The starting design is an antibody Fv directed at a UPF0033 domain-containing protein from unclassified Euryarchaeota. All structures and binding outcomes described here are computational predictions, not measurements.

Target sequence, possibly one domain of the protein: MSKVRRVDVLGFYCPVPVHEARRALNEMKEGEILEVISDDPETLHDIPALVARLNITLESVTENAGEFTFRLKNSEGKK

Starting design: VH: DVQLQESGPGLVKPSQSLSLTCSVTGYSITSRSYWNWIRQFPGNKLEWMGYITSEGYISYNPSLKNRVSITRDTSKNQFFLKLNSVTAEDTARYYCTRSRSQIWYWGQGTLVTVSA VL: DIVMTQSQKFMSTSVGDRVSITCKASQNILDLLAWYQQKPGQSPKLLIYSASNRFTGVPDRFTGSGSGTDFTLTINNMKSEDLADYFCQQGYMKPTTFGAGTKLELK

Structure prediction before any mutation:
């Protein structure tokens, strides 16, 4: 059972959402899940770039009414 | 190298709609950026009105909701401002801008006067 | 909305002076503040972004400092072409907001 942490960064401009996501991941253990909630479309580029840079897993990106939810697994990606 | 140029009527009557065009050269409006409208009132106060992104996402200043719409035509590399039900308080210089990574590029601005 | 306050509306100065223009945010905005110069009939020109980074082509006599809520634009060795309005802008939260400006004038 993986622990899920949520980071709410609604209303913020780049680079705040990606910085908060990176800070949260640095505090998390292997296999834990981070959910980042953003309404800044730059995160559609910045979060995947962060995932690639950290060599972790982006499990999903969903959108509802202009809000994006990124689900990141803090584990090495095999992709 | 990005250049932004505003165009549209300089005089609009109260209760009508203000419509402006931003023509962009040197950069595609579908390339990663925010495409904004900002206005400057007499007395120099600046107000962000809203944006459309390169992906087509829109955000408006809540102070203007229900009156403002921002659209684009990617084939002409242009984006547009419409402001409904104008009053004399909407008299301002209107700028289109491109923003990315905390850097903002400004057009030259166009004066719009709302008067009977 | 985040309120950006420039307490000095006008500043009298002389060529060669060191001039400091202040901007205060109503809450912590990290270093996400820009400074602009605007001359009559012209659009704002970016001077400083992210509190302290000079934009391309901006003379090194312009420096930005501060973080959190208190920010300063400093002009060393003031020149006549530096007579203008100066605005701050926060890029932390929507909507982006601006200071009311500080106008530099000759004594």
């Amino acid at each position: 059972m993986s622990k899920v942490r949520r980071v709410d960064v609604l209303g913020f401009y780049c680079p705040v959402p990606v910085h908060e996501a990176r800070r949260a991941l640095n505090e998390m253990k292997e296999g834990e899940i981070l959910e980042v909630i953003s309404d800044d479309p730059e995160t559609l580029h910045d979060i995947p770039a962060l995932v690639a840079r950290l060599n972790i897993t982006l499990e999903s990106v969903t959108e509802n009414a202009g809000e994006f939810t990124f689900r990141l697994k803090n584990s090495e990606g095999k992709k | 190298d990005v250049q932004l140029q505003e165009s549209g009527p300089g005089l609009v009557k109260p209760s009508q709609s203000l419509s402006l065009t931003c023509s962009v050269t040197g950069y595609s409006i579908t390339s990663r950026s925010y495409w904004n409208w900002i206005r400057q009132f007499p007395g120099n106060k600046l107000e962000w009105m809203g944006y459309i992104t390169s992906e087509g996402y829109i955000s408006y200043n809540p102070s203007l909701k229900n009156r403002v719409s921002i659209t684009r035509d990617t084939s002409k590399n242009q984006f547009f401002l419409k402001l409904n039900s104008v009053t004399a308080e909407d008299t301002a210089r209107y700028y289109c801008t491109r923003s990315r990574s905390q850097i903002w590029y400004w057009g030259q601005g166009t004066l719009v006067t709302v008067s009977a | 909305d985040i309120v950006m306050t420039q307490s000095q509306k006008f500043m009298s100065t002389s060529v060669g002076d060191r001039v400091s223009i202040t901007c205060k945010a109503s809450q912590n905005i990290l270093d996400l503040l820009a400074w602009y110069q605007q001359k009559p009939g012209q659009s704002p020109k970016l001077l400083i972004y992210s509190a302290s980074n000079r934009f391309t082509g901006v003379p090194d006599r312009f420096t930005g400092s501060g973080s959190g809520t208190d920010f300063t634009l400093t002009i060393n060795n003031m020149k006549s072409e530096d007579l203008a309005d100066y605005f701050c802008q926060q890029g932390y939260m929507k909507p982006t907001t601006f200071g009311a400006g500080t106008k530099l004038e000759l004594k």

Binder residues carry H: (heavy chain) or L: (light chain) and are numbered sequentially along each chain, not by an antibody scheme. Unprefixed residues belong to the target.

CDR-L3 lies along the target loop from Gly11 to Tyr13 and reaches Asp39, while CDR-L1 touches Pro15 and CDR-H3 hydrogen-bonds to the Cys14 backbone. CDR-H1 and CDR-H2 cover Asp40 and the helix from Pro41 to Asp46, extending to the strand residues Glu63 and Phe68. Each variant is compared with its parent, the best design up to that point.

## Variant 1: L:Thr96Asn

In CDR-L3, L:Thr96 packs against Tyr13 and hydrogen-bonds to it through the binder backbone. L:Thr96Asn probably binds more tightly than the parent, according to the prediction, and is carried forward. The asparagine also packs and hydrogen-bonds with Tyr13, and H:Tyr34 now meets that residue too. A small amide plausibly suits the partly polar tyrosine.

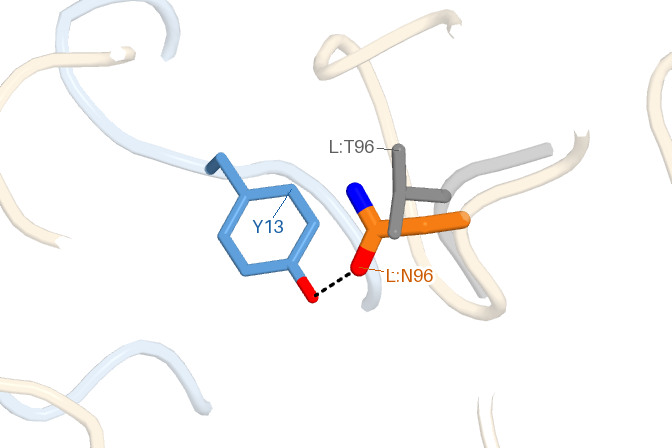
L:Thr96Asn beside Tyr13, with the old side chain gray, the new one orange and the target blue. The close-ups each come from a single predicted structure, whose polar contacts are dashed; only those that persist from model to model count as bonds in the text.

## Variant 2: L:Tyr92Thr

L:Tyr92, also in CDR-L3, rests on Phe12 and Val16 and shares a main-chain hydrogen bond with Tyr13. The model predicts improved binding for L:Tyr92Thr, which becomes the parent. Threonine gives up Val16 but keeps the other interactions. The large ring appears dispensable, although the contacts do not explain the gain.

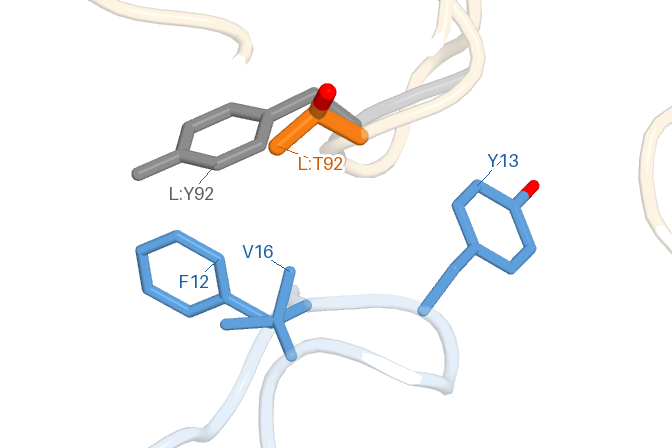
L:Tyr92Thr with Phe12, Tyr13 and Val16.

## Variant 3: L:Met93Tyr

The neighboring L:Met93 lies against Gly11 and Phe12. Relative to the parent, L:Met93Tyr is predicted to disfavor complex formation and is dropped. Tyrosine retains only Phe12, suggesting that flexible methionine follows this loop more closely than a rigid ring can.

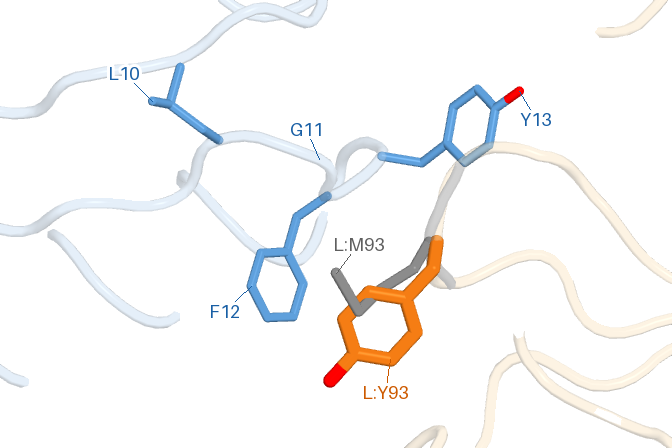
L:Met93Tyr with the target loop from Leu10 to Tyr13.

## Variant 4: H:Tyr34Gly and L:Thr92Ser

H:Tyr34 in CDR-H1 packs on Tyr13 and Glu42 and hydrogen-bonds to Asp40, while L:Thr92 touches Phe12 and bonds to the Tyr13 backbone. With H:Tyr34Gly and L:Thr92Ser together, predicted binding is judged far worse, and the parent stays. The Fv adopts a different pose, in which the glycine only grazes Tyr13 and the serine Pro41. Losing the ring may undo the original fit, but this pair cannot separate the two edits.

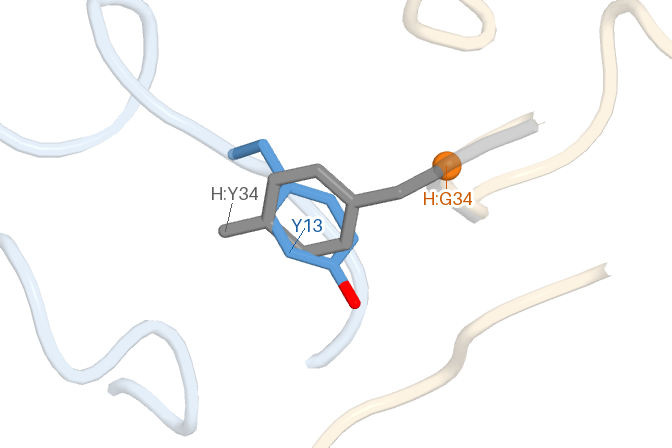
H:Tyr34Gly near Tyr13, with the parent superposed on the variant's pose.

## Variant 5: L:Lys94Leu

L:Lys94 in CDR-L3 packs on Gly11 and Tyr13 and shares a main-chain hydrogen bond with Gly11. It also forms a salt bridge with Asp39 and a hydrogen bond to that residue's backbone. L:Lys94Leu is expected to bind far more loosely and is discarded. The model finds no reliable placement for it, probably because leucine offers Asp39 neither a charge nor a side-chain donor.

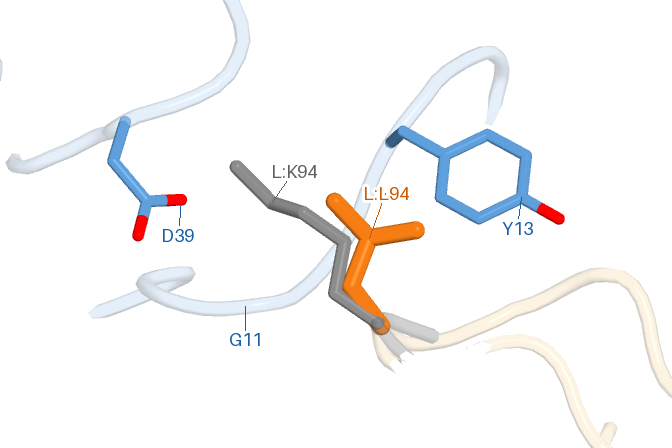
L:Lys94Leu with Gly11, Tyr13 and Asp39.

## Variant 6: H:Tyr51Phe

H:Tyr51 in CDR-H2 only brushes Tyr13, Asp39 and Pro41. The model indicates impaired binding for H:Tyr51Phe, so tyrosine stays. Phenylalanine packs more fully on Tyr13 and Pro41, which does not account for the decline. The hydroxyl may suit the polar surroundings near Asp39.

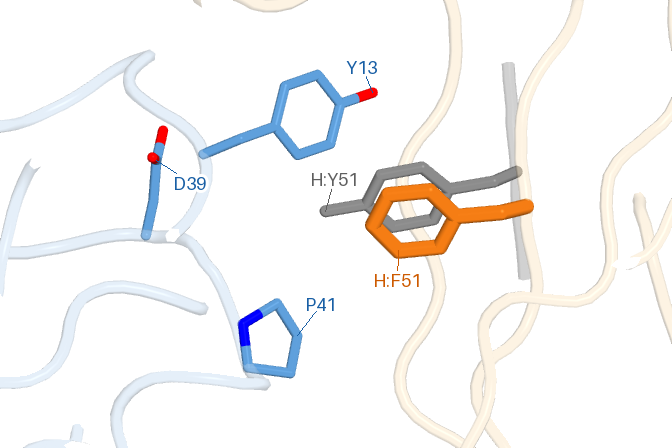
H:Tyr51Phe with Tyr13, Asp39 and Pro41.

## Variant 7: H:Tyr34Ala

H:Tyr34, which links Tyr13 to Asp40 and Glu42, is here edited alone. H:Tyr34Ala is predicted to disfavor the complex strongly and is not kept. Alanine makes no stable target contact, and H:Tyr57 loses its hydrogen bond to Glu63, although H:Gln102 regains one to the Cys14 backbone. A methyl group seems too short to bridge these two parts of the target.

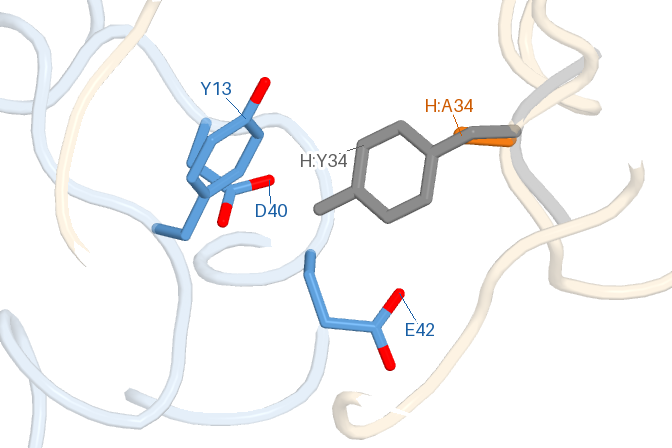
H:Tyr34Ala with Tyr13, Asp40 and Glu42.

## Variant 8: H:Tyr57Met

H:Tyr57 in CDR-H2 covers Pro41, Leu44, Glu63 and Phe68 and hydrogen-bonds to Glu63. Modelled binding of H:Tyr57Met is judged worse, leaving the parent in place. Methionine keeps the hydrophobic partners and loses Glu63. That is the visible difference, but it does not establish the cause.

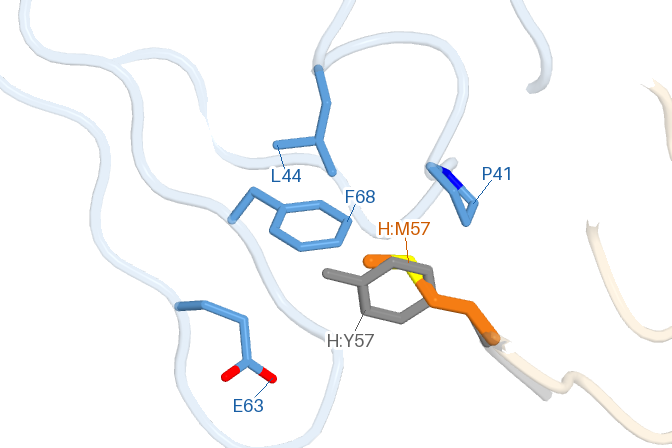
H:Tyr57Met with Pro41, Leu44, Glu63 and Phe68.

## Variant 9: L:Leu30Met

L:Leu30 in CDR-L1 makes only glancing contact with Val16. In predicted binding, L:Leu30Met is probably indistinguishable from the parent, and it is not adopted. Methionine is equally marginal, as might be expected of a hydrophobic exchange at the rim.

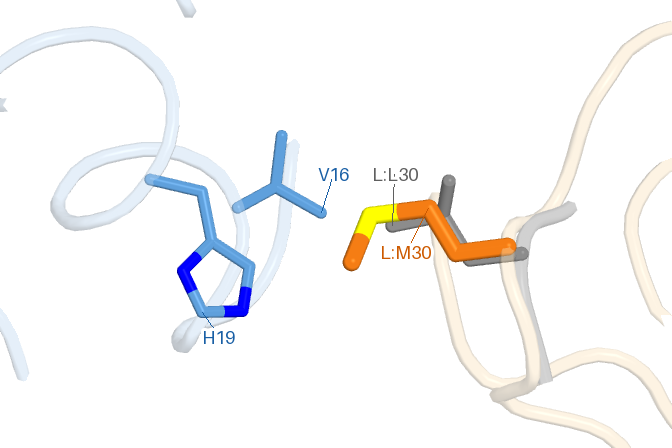
L:Leu30Met with Val16 and His19.

## Variant 10: H:Tyr34Arg

H:Tyr34 sits against Tyr13 and the acidic Asp40 and Glu42. For H:Tyr34Arg the model gives impaired binding, and the edit is dropped. Arginine packs on Tyr13 and forms a salt bridge with Asp40, and a like-charge approach between H:Glu55 and Glu42 disappears, but the packing on Glu42 is lost. Favorable charge apparently cannot replace the ring's shape.

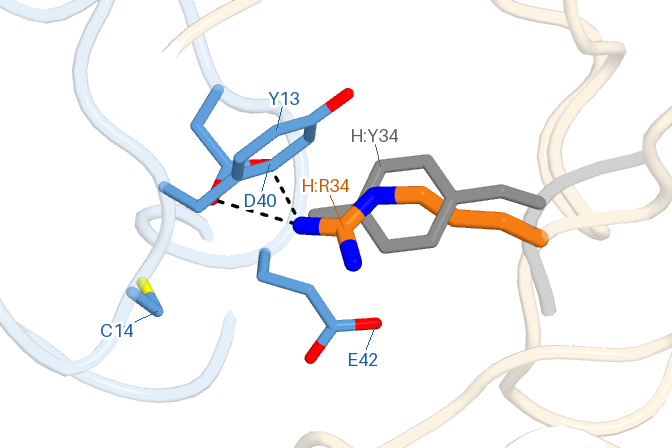
H:Tyr34Arg with Tyr13, Cys14, Asp40 and Glu42.

## Variant 11: L:Asn96Leu

L:Asn96 both packs and hydrogen-bonds with Tyr13. L:Asn96Leu seems, in the model, to disfavor complex formation, so asparagine stays. Leucine keeps only the packing, while L:Thr92 loses Phe12 and L:Lys94 loses Tyr13. The heavy chain gains contacts: H:Tyr34 with Cys14, H:Tyr51 with Tyr13, and a hydrogen bond from H:Ser99 to Tyr13. These apparently fail to offset the looser hold of CDR-L3.

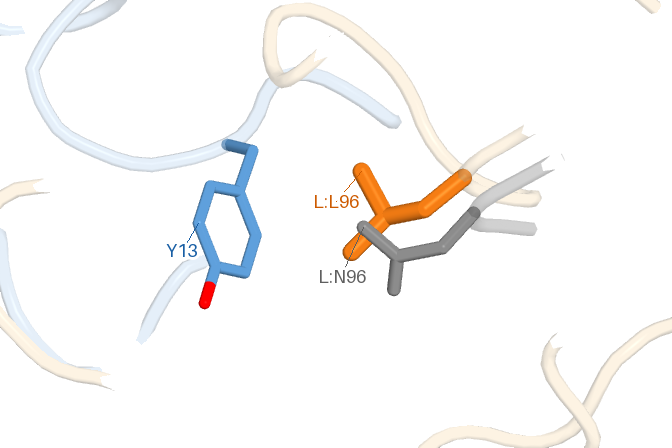
L:Asn96Leu beside Tyr13.

## Variant 12: L:Lys94Thr

L:Lys94 ties the Gly11 to Tyr13 loop to Asp39. Predicted binding of L:Lys94Thr is judged far worse, and lysine is retained. No dependable pose emerges. Since polar threonine fares as poorly as leucine, the position likely needs lysine's reach, its charge or both.

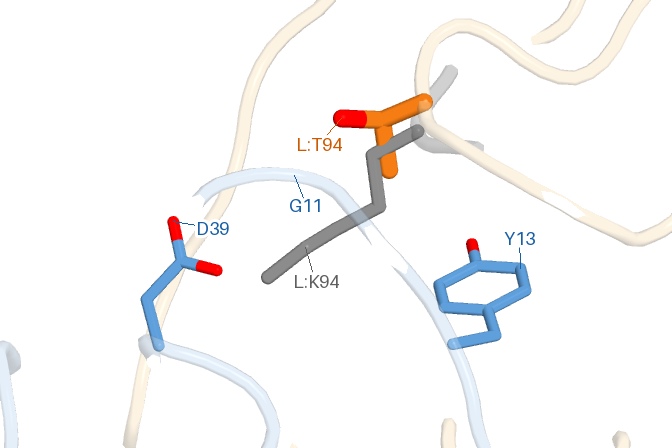
L:Lys94Thr with Gly11, Tyr13 and Asp39.

## Variant 13: H:Tyr34Ile and L:Lys94Leu

H:Tyr34 and L:Lys94 both pack on Tyr13 and bond to Asp40 and Asp39, respectively. Combining H:Tyr34Ile with L:Lys94Leu gives much looser expected binding, and neither edit is kept. The model cannot settle on a pose. L:Lys94Leu has this effect alone, so the pair says little about isoleucine.

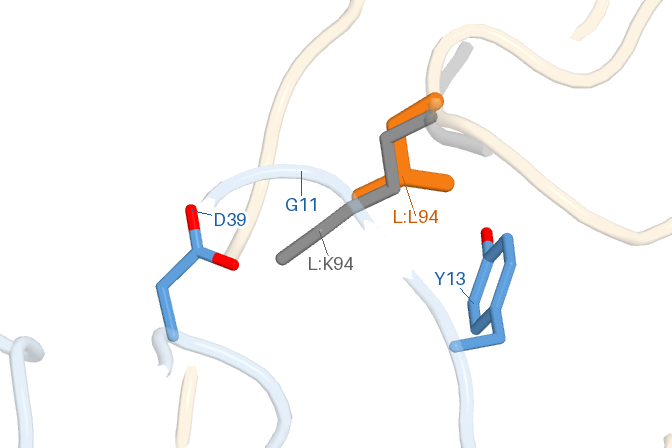
L:Lys94Leu with Gly11, Tyr13 and Asp39, the variant superposed on the parent's pose.

## Variant 14: H:Tyr34Arg and L:Asn96Gly

H:Tyr34 and L:Asn96 meet Tyr13 from opposite chains, hydrogen-bonding to Asp40 and Tyr13, respectively. The model predicts severely impaired binding for H:Tyr34Arg with L:Asn96Gly, and the parent stands. The placement of the Fv becomes uncertain. Arginine alone costs less, suggesting that removing the asparagine side chain further weakens the pocket around Tyr13.

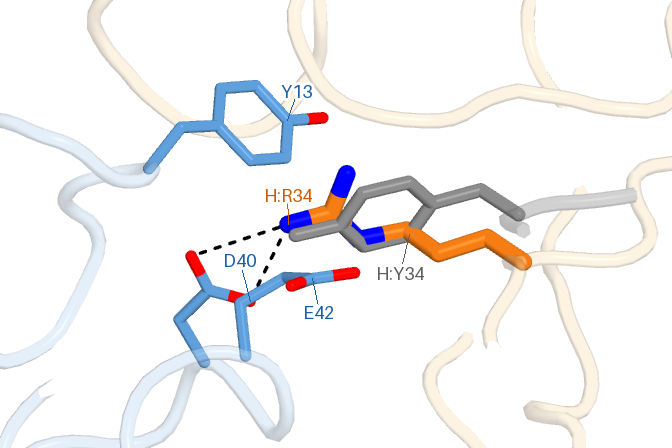
H:Tyr34Arg with Tyr13, Asp40 and Glu42.

## Variant 15: H:Thr53Tyr and L:Thr92Ser

H:Thr53 in CDR-H2 touches Pro41, and L:Thr92 touches Phe12 while bonding to the Tyr13 backbone. Together, H:Thr53Tyr and L:Thr92Ser are predicted to favor complex formation, and both are carried forward.

The tyrosine packs on Pro41 and Glu42 and hydrogen-bonds to Glu42, while the serine keeps only the main-chain bond. H:Arg100 gains a salt bridge with Glu42, and H:Glu55 no longer crowds that like charge. H:Tyr51 settles onto Pro41, and H:Tyr34 shifts its packing from Glu42 to Asp40. Better pairing around Glu42 is a plausible reason, though neither edit is tested alone. The tolerance of serine here points to glycine as the main liability in variant 4.

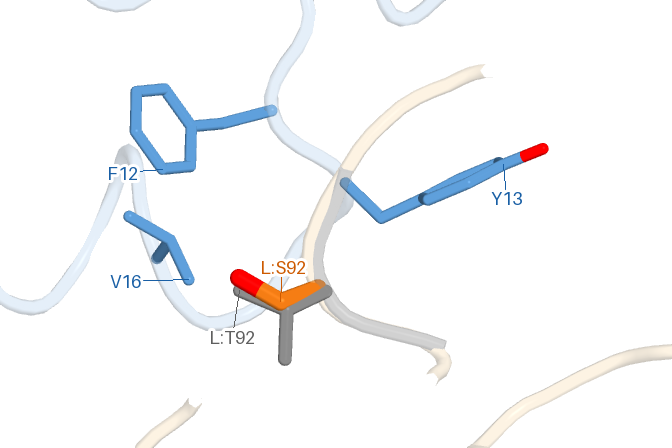
L:Thr92Ser with Phe12, Tyr13 and Val16.

## Variant 16: H:Tyr57Gln

In the new parent, H:Tyr57 still spans Pro41, Leu44, Glu63 and Phe68, with its hydrogen bond to Glu63. Computed binding of H:Tyr57Gln is judged about equivalent, and tyrosine stays. Glutamine touches only Pro41, so the Glu63 bond appears nonessential here. The contacts do not explain why methionine incurs a penalty and glutamine does not, though the parents differ.

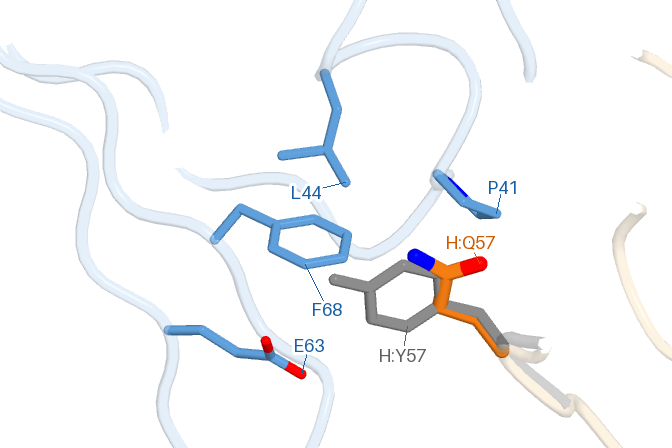
H:Tyr57Gln with Pro41, Leu44, Glu63 and Phe68.

## Variant 17: L:Gly91Ile

L:Gly91 in CDR-L3 scarcely reaches Tyr13. L:Gly91Ile is predicted to bind about as tightly as the parent and is not adopted. Isoleucine packs on Tyr13, but H:Tyr34 stops packing on Asp40, and the two changes may cancel.

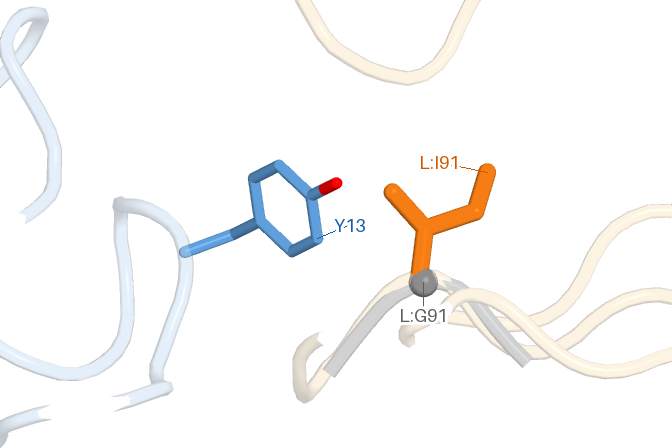
L:Gly91Ile beside Tyr13.

## The resulting design

The best design is variant 15, which differs from the start by H:Thr53Tyr, L:Tyr92Ser and L:Thr96Asn. Its predicted binding is far better than that of the starting design, and its interface is modelled with confidence.

Final design: VH: DVQLQESGPGLVKPSQSLSLTCSVTGYSITSRSYWNWIRQFPGNKLEWMGYIYSEGYISYNPSLKNRVSITRDTSKNQFFLKLNSVTAEDTARYYCTRSRSQIWYWGQGTLVTVSA VL: DIVMTQSQKFMSTSVGDRVSITCKASQNILDLLAWYQQKPGQSPKLLIYSASNRFTGVPDRFTGSGSGTDFTLTINNMKSEDLADYFCQQGSMKPNTFGAGTKLELK

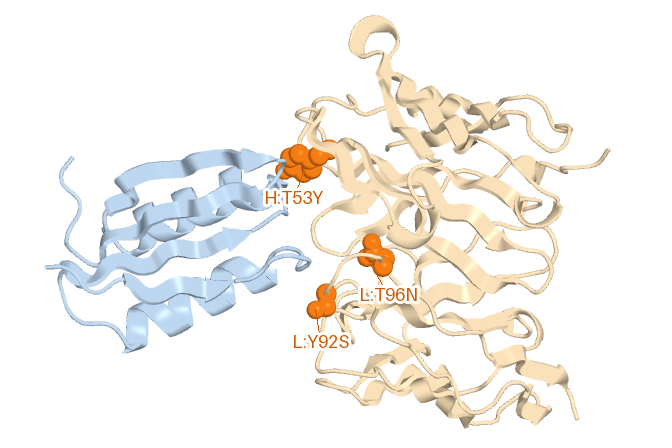
The final complex, with the target pale blue, the binder pale orange and the side chains that differ from the start as orange spheres.

## What the target wants

The predictions favor a binder that surrounds Tyr13 and pairs with the acidic Asp39, Asp40 and Glu42. The most sensitive positions are L:94, where lysine reaches Asp39, and H:34, where tyrosine combines packing on Tyr13 with a hydrogen bond to Asp40. Asparagine is preferred at L:96 as a polar partner for Tyr13.

Along the target loop, the model favors flexible methionine at L:93 and a small residue at L:92, with main-chain bonds from L:92 and L:94 holding CDR-L3 in register. At the helix, the best design places tyrosines at H:51 and H:53, and H:Arg32 and H:Arg100 supply salt bridges, although these arginines are never varied. H:57 accepts tyrosine or glutamine, and the edits at L:30 and L:91 make little predicted difference.

The changes to avoid are short, uncharged residues at L:94, small residues or arginine at H:34, a bulky ring at L:93 and methionine at H:57. The predictions also disfavor nonpolar replacements at L:96 and H:51, even when they bring additional packing.